# Substitutions in an antibody Fv against a staphylococcal DUF771 protein

The target is a DUF771 domain-containing protein from Staphylococcus, and the sequence used may cover a single domain. Its site combines helices and loops, with lysines and polar residues among hydrophobic side chains.

Target sequence: MLQETDYTITLLEHKTLWTMYDLMAHTNKSRNTLLKKLLLNPKHQSKIAEFTHAPAHKNDHWSFVAKYMKQYIEENHNRIF

Starting Fv: VH: QVELVQSGAEVKKPGESLKISCKGSGYTFTNYAIGWVRQAPGKGLEWMGEIDPRMSMTEYSPSFQGQVTISADKSISTAYLQWSSLKASDTAMYYCARVVLPSIALEYWGQGTLVTVSS VL: DIALTQPASVSGSPGQSITISCTGTSSNIGDVLYVSWYQQHPGKAPKLMIYEVSKRPSGVSNRFSGSKSGNTASLTISGLQAEDEADYYCSSGDIILDTDVFGGGTKLTVL

Computed backbone of the complex, before any changes:
Amino acid sequence: MLQETDYTITLLEHKTLWTMYDLMAHTNKSRNTLLKKLLLNPKHQSKIAEFTHAPAHKNDHWSFVAKYMKQYIEENHNRIF
Amino acid sequence: QVELVQSGAEVKKPGESLKISCKGSGYTFTNYAIGWVRQAPGKGLEWMGEIDPRMSMTEYSPSFQGQVTISADKSISTAYLQWSSLKASDTAMYYCARVVLPSIALEYWGQGTLVTVSS
Amino acid sequence: DIALTQPASVSGSPGQSITISCTGTSSNIGDVLYVSWYQQHPGKAPKLMIYEVSKRPSGVSNRFSGSKSGNTASLTISGLQAEDEADYYCSSGDIILDTDVFGGGTKLTVL
């Protein structure tokens, strides 16, 4: 399995919507950390709500508008992590 | 139908290595993180850490960082907890558990693996 | 060895309501939207009763409810039944320690 990380990074740059796994790949943070510090953290939740879909039932999944989530993370990294 | 089946009880001596397993079935293994929880005899629950098997990303409680290794083999839907050198204080029940979406809560639990470490 | 504070024991009679408290700090219960409660009968694995403060997983009776205020989360069990007799643990994340933590546990006795 050669260069899977480079291929994944290239695909992320072109996606309109991110899954949880795209967010994990972009940030290099675990699901648990992302939930604790960003997605379920009241200091950030209201700010990201307009570009974040939280799962409503067990067959749903997280999704994010990639452009805005990327920008939010770039601008707020030190306050999140 | 979601099921987590753990490897059997272990009796070990201090200094020995050990790797215990947690096999998931009835769901897509790579879609959920697996956490590990310790319960010493007569004591409460302690979160040890978790692994996201799709990304092979682990997180450890500070109390267990460097003390154990959490890993997974997604080709056989199995998570592992491993010690390189057991101590008597590692005597406990060890549970694996699968998170609930969309949260970090532990919804489905294995039956537990009792590890006894004595000289 | 960080733990959330729970009373060691609580008791109630069949049909009554009881509340189990779980007190943490601003770095865990106070600052997060994820508090969980687990029920553990003797010799059994824990069972998730409440997640994300107040949500019930499928198959958990609506007699179990959760809430939080400030640094304290609460599990309320209404209409107590004999089978509710068990140990109960709260859990939360801690954003400073970057870990999950459990409470010390509460033994519920149904008299």
């Amino acid at each position: 399995m050669l260069q899977e990380t480079d291929y994944t990074i290239t695909l992320l740059e072109h996606k309109t919507l991110w899954t949880m796994y795209d967010l994990m790949a972009h940030t290099n943070k675990s699901r648990n950390t992302l939930l604790k510090k960003l997605l379920l953290n009241p200091k950030h939740q209201s700010k990201i709500a307009e570009f974040t879909h939280a799962p409503a039932h067990k067959n749903d999944h997280w999704s994010f508008v990639a452009k805005y989530m990327k920008q939010y993370i770039e601008e707020n990294h030190n306050r999140i992590f | 139908q979601v099921e987590l089946v753990q490897s059997g009880a272990e009796v070990k001596k201090p200094g020995e290595s050990l790797k215990i397993s947690c096999k998931g079935s009835g769901y897509t293994f790579t879609n959920y993180a697996i956490g590990w929880v310790r319960q010493a005899p007569g004591k409460g629950l302690e979160w040890m850490g978790e692994i996201d098997p799709r990304m092979s990303m682990t997180e450890y409680s500070p109390s267990f960082q460097g003390q154990v290794t959490i890993s997974a083999d997604k080709s056989i839907s199995t998570a592992y907890l491993q010690w390189s050198s057991l101590k008597a204080s590692d005597t406990a029940m060890y549970y694996c558990a699968r998170v609930v979406l969309p949260s970090i809560a532990l919804e489905y639990w294995g039956q537990g693996t009792l590890v006894t470490v004595s000289s | 060895d960080i733990a959330l504070t729970q009373p060691a024991s609580v008791s109630g009679s069949p049909g009554q309501s009881i509340t189990i408290s779980c007190t943490g700090t601003s770095s865990n219960i106070g600052d997060v939207l994820y508090v969980s409660w687990y029920q553990q009968h003797p010799g059994k694995a824990p069972k998730l009763m409440i997640y994300e403060v107040s949500k019930r997983p499928s198959g958990v009776s609506n007699r179990f409810s959760g809430s939080k205020s400030g640094n304290t989360a609460s599990l309320t069990i209404s209409g107590l039944q004999a089978e509710d007799e068990a140990d109960y643990y709260c859990s939360s994340g801690d954003i400073i320690l970057d870990t999950d933590v459990f409470g010390g546990g509460t033994k519920l006795t149904v008299l």

Every structure and binding outcome described here is computed rather than measured. Binder residues are labeled heavy or light and are numbered sequentially along each chain, not by an antibody scheme.

In the starting model, heavy CDR-H2 spans target residues from Tyr21 to Lys36, and CDR-H3 reaches target Leu35, Pro55 and Trp62. Light CDR-L1 lies around target Leu40 and Lys43, while CDR-L3 meets target Asn32 and Lys36. Each trial modifies the best design so far, the incumbent, and is compared with it.

## Heavy p.Glu50Tyr/p.Glu59Tyr

Introducing heavy p.Glu50Tyr/p.Glu59Tyr greatly lowers predicted affinity. Both CDR-H2 glutamates originally rest against target Asn32, and heavy Glu59 also hydrogen-bonds to target Ser30 and Thr33 and forms a salt bridge with target Lys36. The variant cannot be placed reliably, so its contacts are unknown. Two bulky, neutral rings may suit this polar patch poorly. The starting design remains the incumbent.

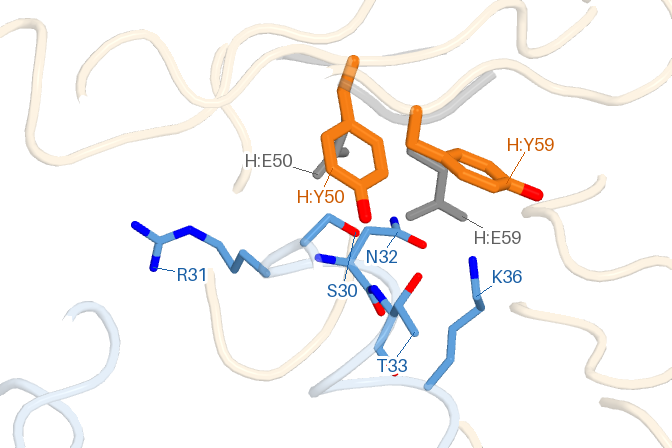
Heavy p.Glu50Tyr/p.Glu59Tyr is laid onto the earlier pose, with old side chains gray, new ones orange and target Ser30, Arg31, Asn32, Thr33 and Lys36 blue. Each close-up shows one of several predicted models, with close polar atoms joined by dashes; a bond that most other predictions lack is treated as absent in the text.

## Light p.Leu33Asn

The predicted effect of light p.Leu33Asn on binding is positive. The CDR-L1 leucine lies against target Leu40, Pro42 and Gln45 and shares a backbone hydrogen bond with the first, whereas asparagine only grazes them. Elsewhere, heavy Leu101 gains contact with target Pro55, and heavy Ile104 and light Tyr34 form new interactions with target Lys36, although other hydrogen bonds lapse. The benefit may come from this wider resettling, since the local contacts do not explain it. The substitution is carried forward.

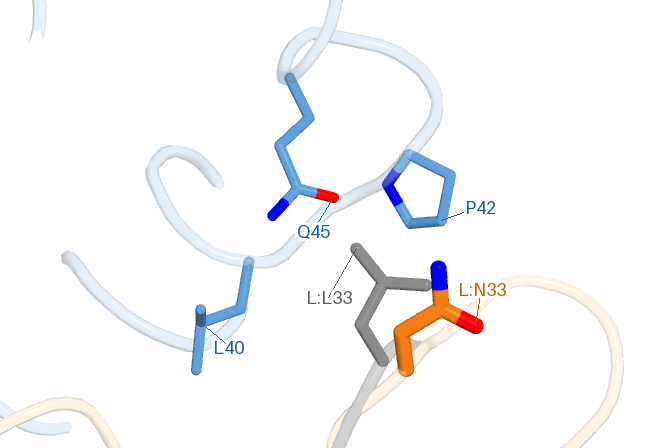
Light p.Leu33Asn is shown with target Leu40, Pro42 and Gln45.

## Heavy p.Asp52Tyr/light p.Ile95Gln

When heavy p.Asp52Tyr/light p.Ile95Gln is modeled, the complex is destabilized. The CDR-H2 tyrosine still touches target Met24 but replaces a salt bridge to target Arg31 with packing. The CDR-L3 glutamine trades packing against target Lys36 for a hydrogen bond to its backbone. Heavy Thr30 and Asn31 also lose their backbone bonds to target Tyr21, while CDR-H3 gains contacts with target Arg31. Neither substitution can be blamed alone, and both are dropped.

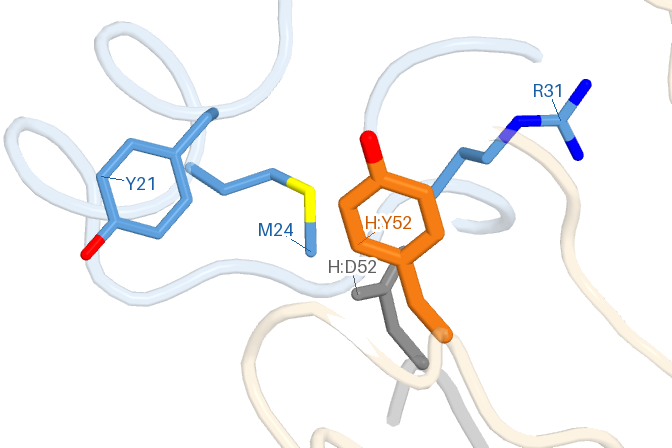
Heavy p.Asp52Tyr is shown with target Tyr21, Met24 and Arg31.

## Heavy p.Met55Phe

Introducing heavy p.Met55Phe lowers predicted affinity. The CDR-H2 methionine fits against Tyr21, Met24 and Ala25 on a target helix. Phenylalanine misses the alanine, and heavy Met57 loses contact with target Met24. A flexible chain probably follows this surface better than a rigid ring, and methionine stays.

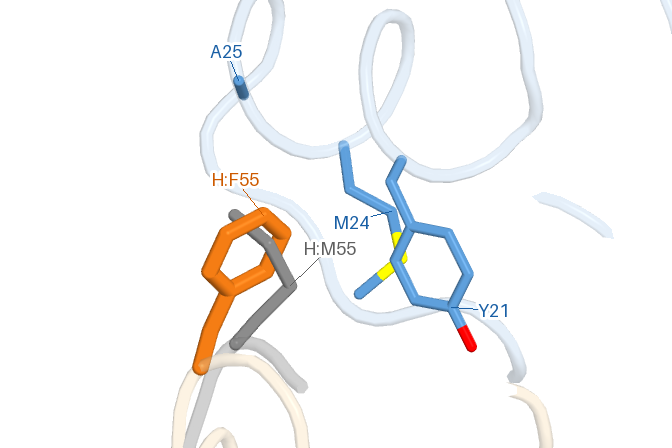
Heavy p.Met55Phe is shown with target Tyr21, Met24 and Ala25.

## Light p.Val32Thr/p.Tyr34Asn

The computed effect of light p.Val32Thr/p.Tyr34Asn on binding is strongly positive. Threonine, like the valine before it, makes only glancing contact. The tyrosine lies against target Lys36 and Leu40 and bonds to the lysine's backbone; asparagine keeps the leucine contact and bonds to the backbone of target Leu35 instead. Relative to the incumbent, light Asn33 gains packing and a backbone bond with target Leu40, and light Asp31 gains a salt bridge to target Lys43. CDR-L1 appears better seated, though the credit belongs to the pair. Both substitutions join the incumbent.

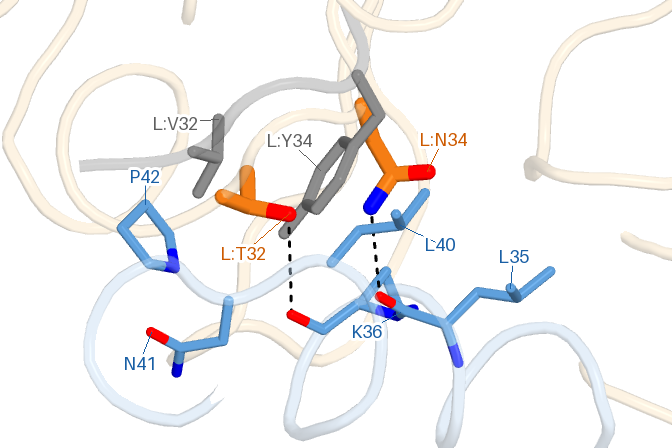
Light p.Val32Thr/p.Tyr34Asn is shown with target Leu35, Lys36, Leu40, Asn41 and Pro42.

## Heavy p.Ile104Leu

When heavy p.Ile104Leu is modeled, the complex is strongly destabilized. The CDR-H3 isoleucine contacts target Asn32, Leu35 and Lys36, but leucine does not reach the lysine. Light Asp98 also exchanges a hydrogen bond to target Thr33 for a salt bridge to target Lys37. Because the side chains are isomers, the penalty suggests that branching matters here. Isoleucine is retained.

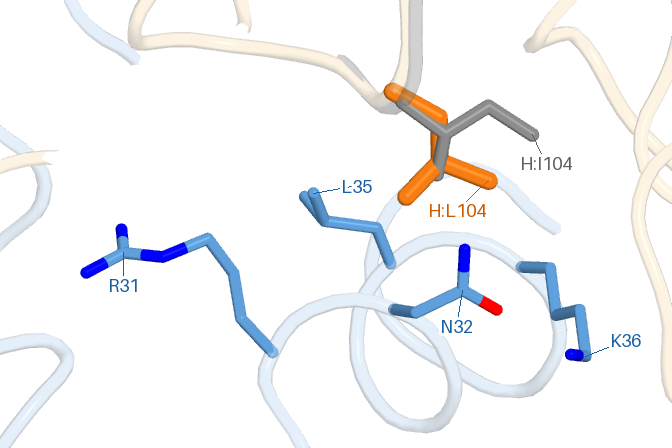
Heavy p.Ile104Leu is shown with target Arg31, Asn32, Leu35 and Lys36.

## Heavy p.Glu59Val

Introducing heavy p.Glu59Val lowers the expected affinity. Valine only brushes the surface and cannot reproduce the glutamate's hydrogen bonds to target Ser30 and Thr33 or its salt bridge to target Lys36. Gains elsewhere, including a bond from heavy Glu50 to target Asn32, apparently fail to compensate. The incumbent stands.

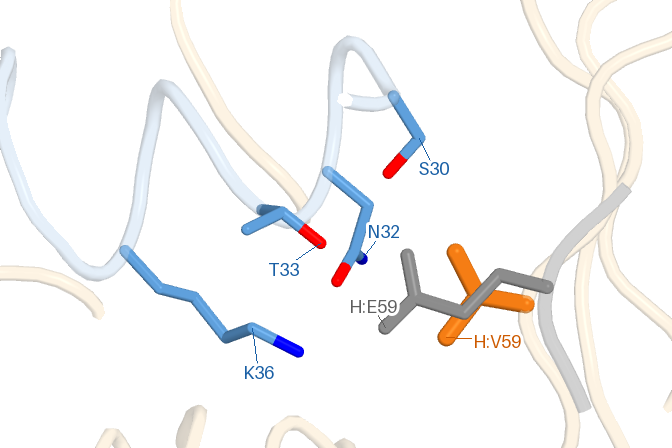
Heavy p.Glu59Val is shown with target Ser30, Asn32, Thr33 and Lys36.

## Heavy p.Ser103Leu

The predicted effect of heavy p.Ser103Leu on binding is strongly negative. Serine skims target Leu35 and Leu40, and leucine is similarly marginal near target Arg31 and Leu35. However, heavy Leu101 loses its backbone bond to target Trp62, and heavy Ile104 loses contact with target Lys36. The added bulk may displace CDR-H3, and the substitution is discarded.

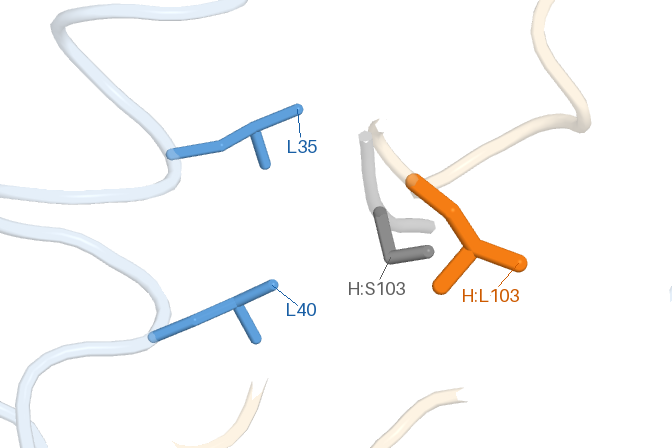
Heavy p.Ser103Leu is shown with target Leu35 and Leu40.

## Light p.Asp31His

When light p.Asp31His is modeled, the complex becomes much less stable. Histidine touches and hydrogen-bonds to target Asn41 but gives up the aspartate's salt bridge to target Lys43. CDR-H3 also loses contacts with target Lys36, Pro55 and Trp62 while gaining backbone bonds to target Arg31. The charge pair plausibly helps orient the Fv, and aspartate stays.

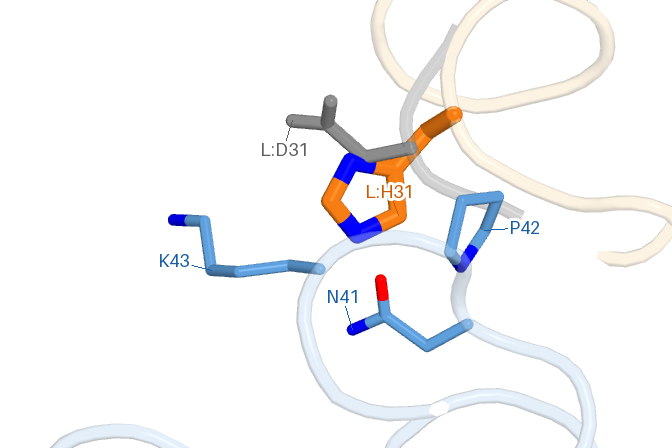
Light p.Asp31His is shown with target Asn41, Pro42 and Lys43.

## Heavy p.Glu50Tyr/light p.Asp31Gln

Introducing heavy p.Glu50Tyr/light p.Asp31Gln sharply lowers predicted affinity. The pair removes one carboxylate beside target Asn32 and another paired with target Lys43, and no dependable binding geometry emerges. Both variants carrying heavy Tyr50 behave this way, but neither tests it alone. The incumbent is unchanged.

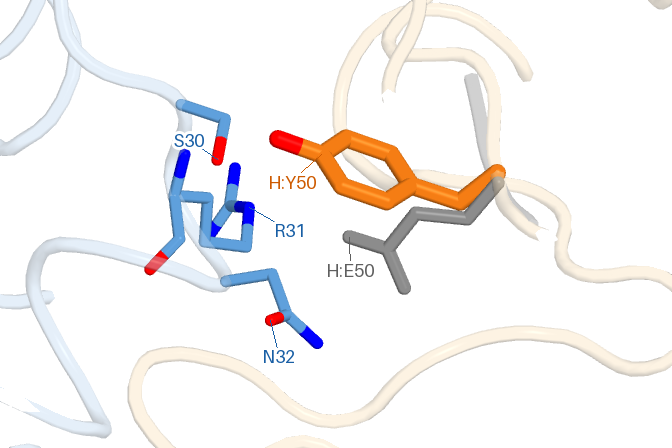
Heavy p.Glu50Tyr is laid onto the earlier pose beside target Ser30, Arg31 and Asn32.

## Light p.Asn34Ser

The computed effect of light p.Asn34Ser on binding is roughly neutral. Serine lacks the hydrogen bond to the target Leu35 backbone and scarcely meets target Leu40, and heavy Ile104 loses contact with target Lys36. These interactions therefore seem dispensable here, and a compact polar residue may suffice. The incumbent keeps asparagine.

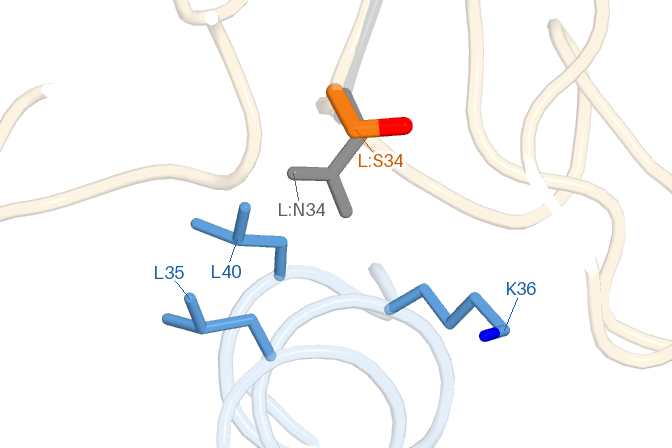
Light p.Asn34Ser is shown with target Leu35, Lys36 and Leu40.

## Light p.Gly30Lys/p.Thr32Phe

When light p.Gly30Lys/p.Thr32Phe is modeled, the complex is strongly destabilized. The glycine grazes target Pro42, whereas lysine finds no lasting partner. Phenylalanine presses against target Lys36 and Leu40 more than threonine does, but the salt bridge from light Asp31 to target Lys43 disappears, along with some CDR-H3 packing. Added bulk, a positive charge near target lysines, or both could be responsible. Neither substitution is kept.

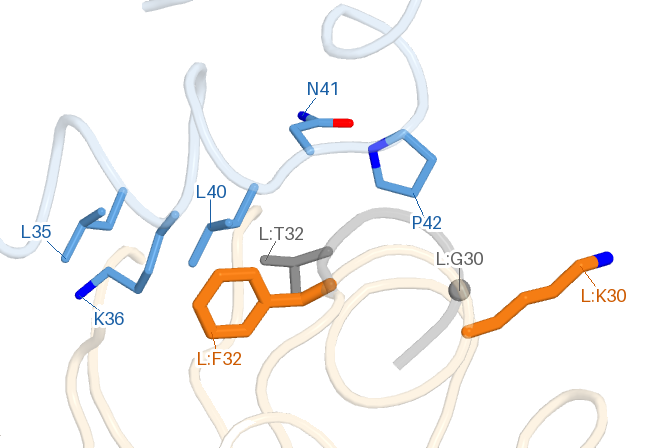
Light p.Gly30Lys/p.Thr32Phe is shown with target Leu35, Lys36, Leu40, Asn41 and Pro42.

## Light p.Thr32Leu

Introducing light p.Thr32Leu lowers predicted affinity. Leucine turns a faint contact with target Asn41 into packing, but neighboring light Asn33 loses its hold on target Leu40 and its hydrogen bond to target Gln45. A larger side chain seems to gain contact at its neighbor's expense. Threonine remains.

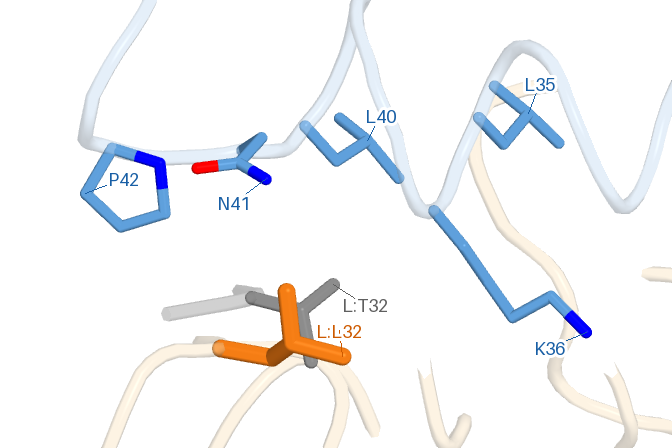
Light p.Thr32Leu is shown with target Leu35, Lys36, Leu40, Asn41 and Pro42.

## Heavy p.Glu59Arg

The predicted effect of heavy p.Glu59Arg on binding is strongly negative. Arginine rests against target Ser30 with neither the glutamate's hydrogen bonds nor its salt bridge to target Lys36. The penalty exceeds that of valine, consistent with repulsion from the lysine adding to the lost attraction. Glutamate is retained.

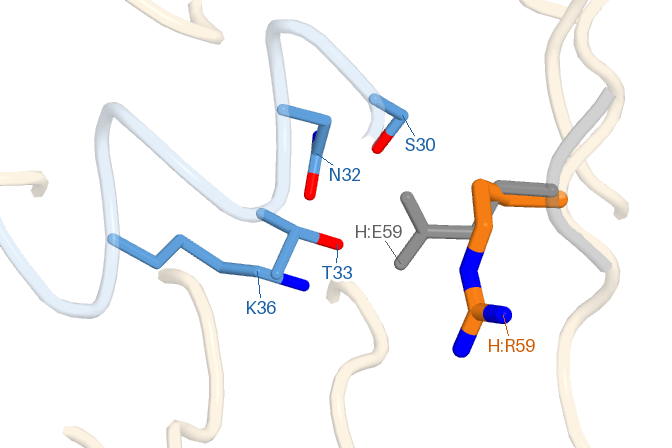
Heavy p.Glu59Arg is shown with target Ser30, Asn32, Thr33 and Lys36.

## Heavy p.Pro102Ser

When heavy p.Pro102Ser is modeled, the complex is stabilized. Both residues sit against target Pro55, so the local contact offers no explanation. Elsewhere, heavy Glu50 gains a hydrogen bond to target Asn32, and heavy Met57 regains contact with target Met24. Removing proline's backbone constraint from CDR-H3 may let the heavy chain settle more closely. This variant becomes the incumbent.

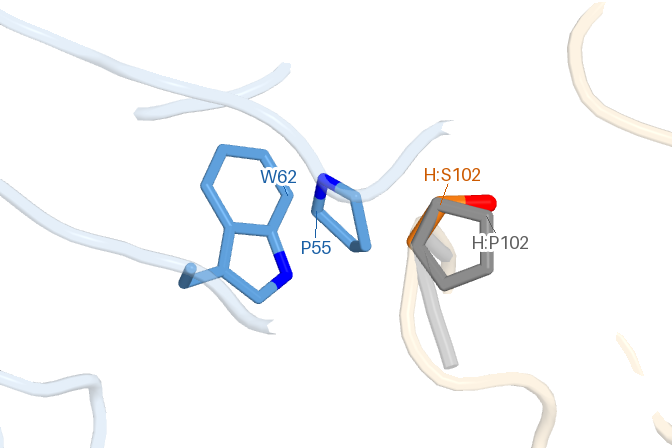
Heavy p.Pro102Ser is shown with target Pro55 and Trp62.

## Light p.Thr32Phe/p.Asn33Leu

Introducing light p.Thr32Phe/p.Asn33Leu lowers predicted affinity. Phenylalanine, like threonine, makes little contact here. Leucine gives up the asparagine's backbone bond to target Leu40, packing against target Pro42 and hydrogen bond to target Gln45. Light Asp31 and Asn34 also lose their polar links to the target. CDR-L1 seems to loosen as a whole, although the two effects cannot be separated. The pair is dropped.

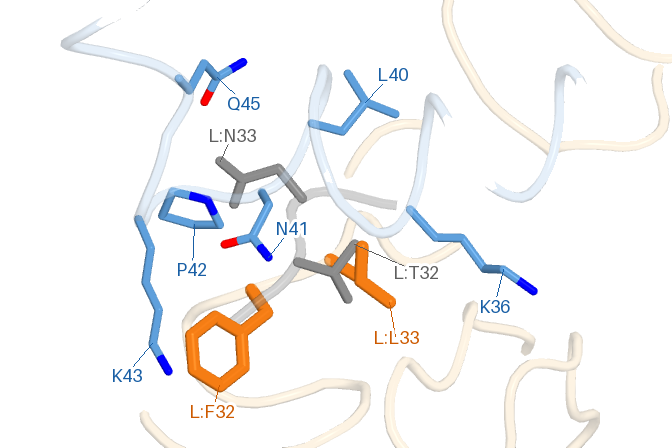
Light p.Thr32Phe/p.Asn33Leu is shown with target Leu40, Pro42, Lys43 and Gln45.

## Heavy p.Pro102Ser with light p.Val32Thr/p.Leu33Asn/p.Tyr34Asn

The best design overall combines these four substitutions. It is predicted to bind far better than the starting Fv, and its interface is modeled with confidence.

Final Fv: VH: QVELVQSGAEVKKPGESLKISCKGSGYTFTNYAIGWVRQAPGKGLEWMGEIDPRMSMTEYSPSFQGQVTISADKSISTAYLQWSSLKASDTAMYYCARVVLSSIALEYWGQGTLVTVSS VL: DIALTQPASVSGSPGQSITISCTGTSSNIGDTNNVSWYQQHPGKAPKLMIYEVSKRPSGVSNRFSGSKSGNTASLTISGLQAEDEADYYCSSGDIILDTDVFGGGTKLTVL

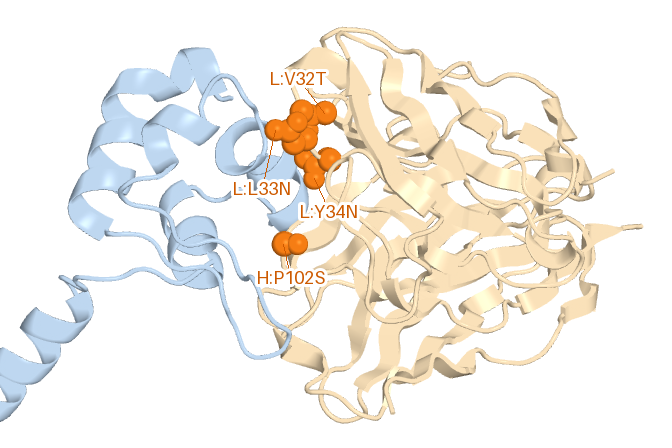
The whole final complex shows the target in pale blue, the binder in pale orange and the side chains that differ from the start as orange spheres.

## What the target wants from a binder

The predictions favor acidic side chains facing the target's lysines: heavy Glu59 at target Lys36 and light Asp31 at target Lys43. Light Asp98 and Asp100 add salt bridges in the final model but are not varied. The favored hydrophobic contacts depend on shape, with flexible heavy Met55 against target Tyr21, Met24 and Ala25, and beta-branched heavy Ile104 beside target Leu35.

Around these anchors, the models prefer compact polar residues: serine at heavy 102 and 103, threonine at light 32, asparagine at light 33, and asparagine or serine at light 34. They disfavor removing or reversing the anchoring charges, placing bulky residues at light 32 or heavy 103, and using phenylalanine at heavy 55 or leucine at heavy 104. Tyrosine in place of the CDR-H2 acids is also suspect, although it is tested only in combinations.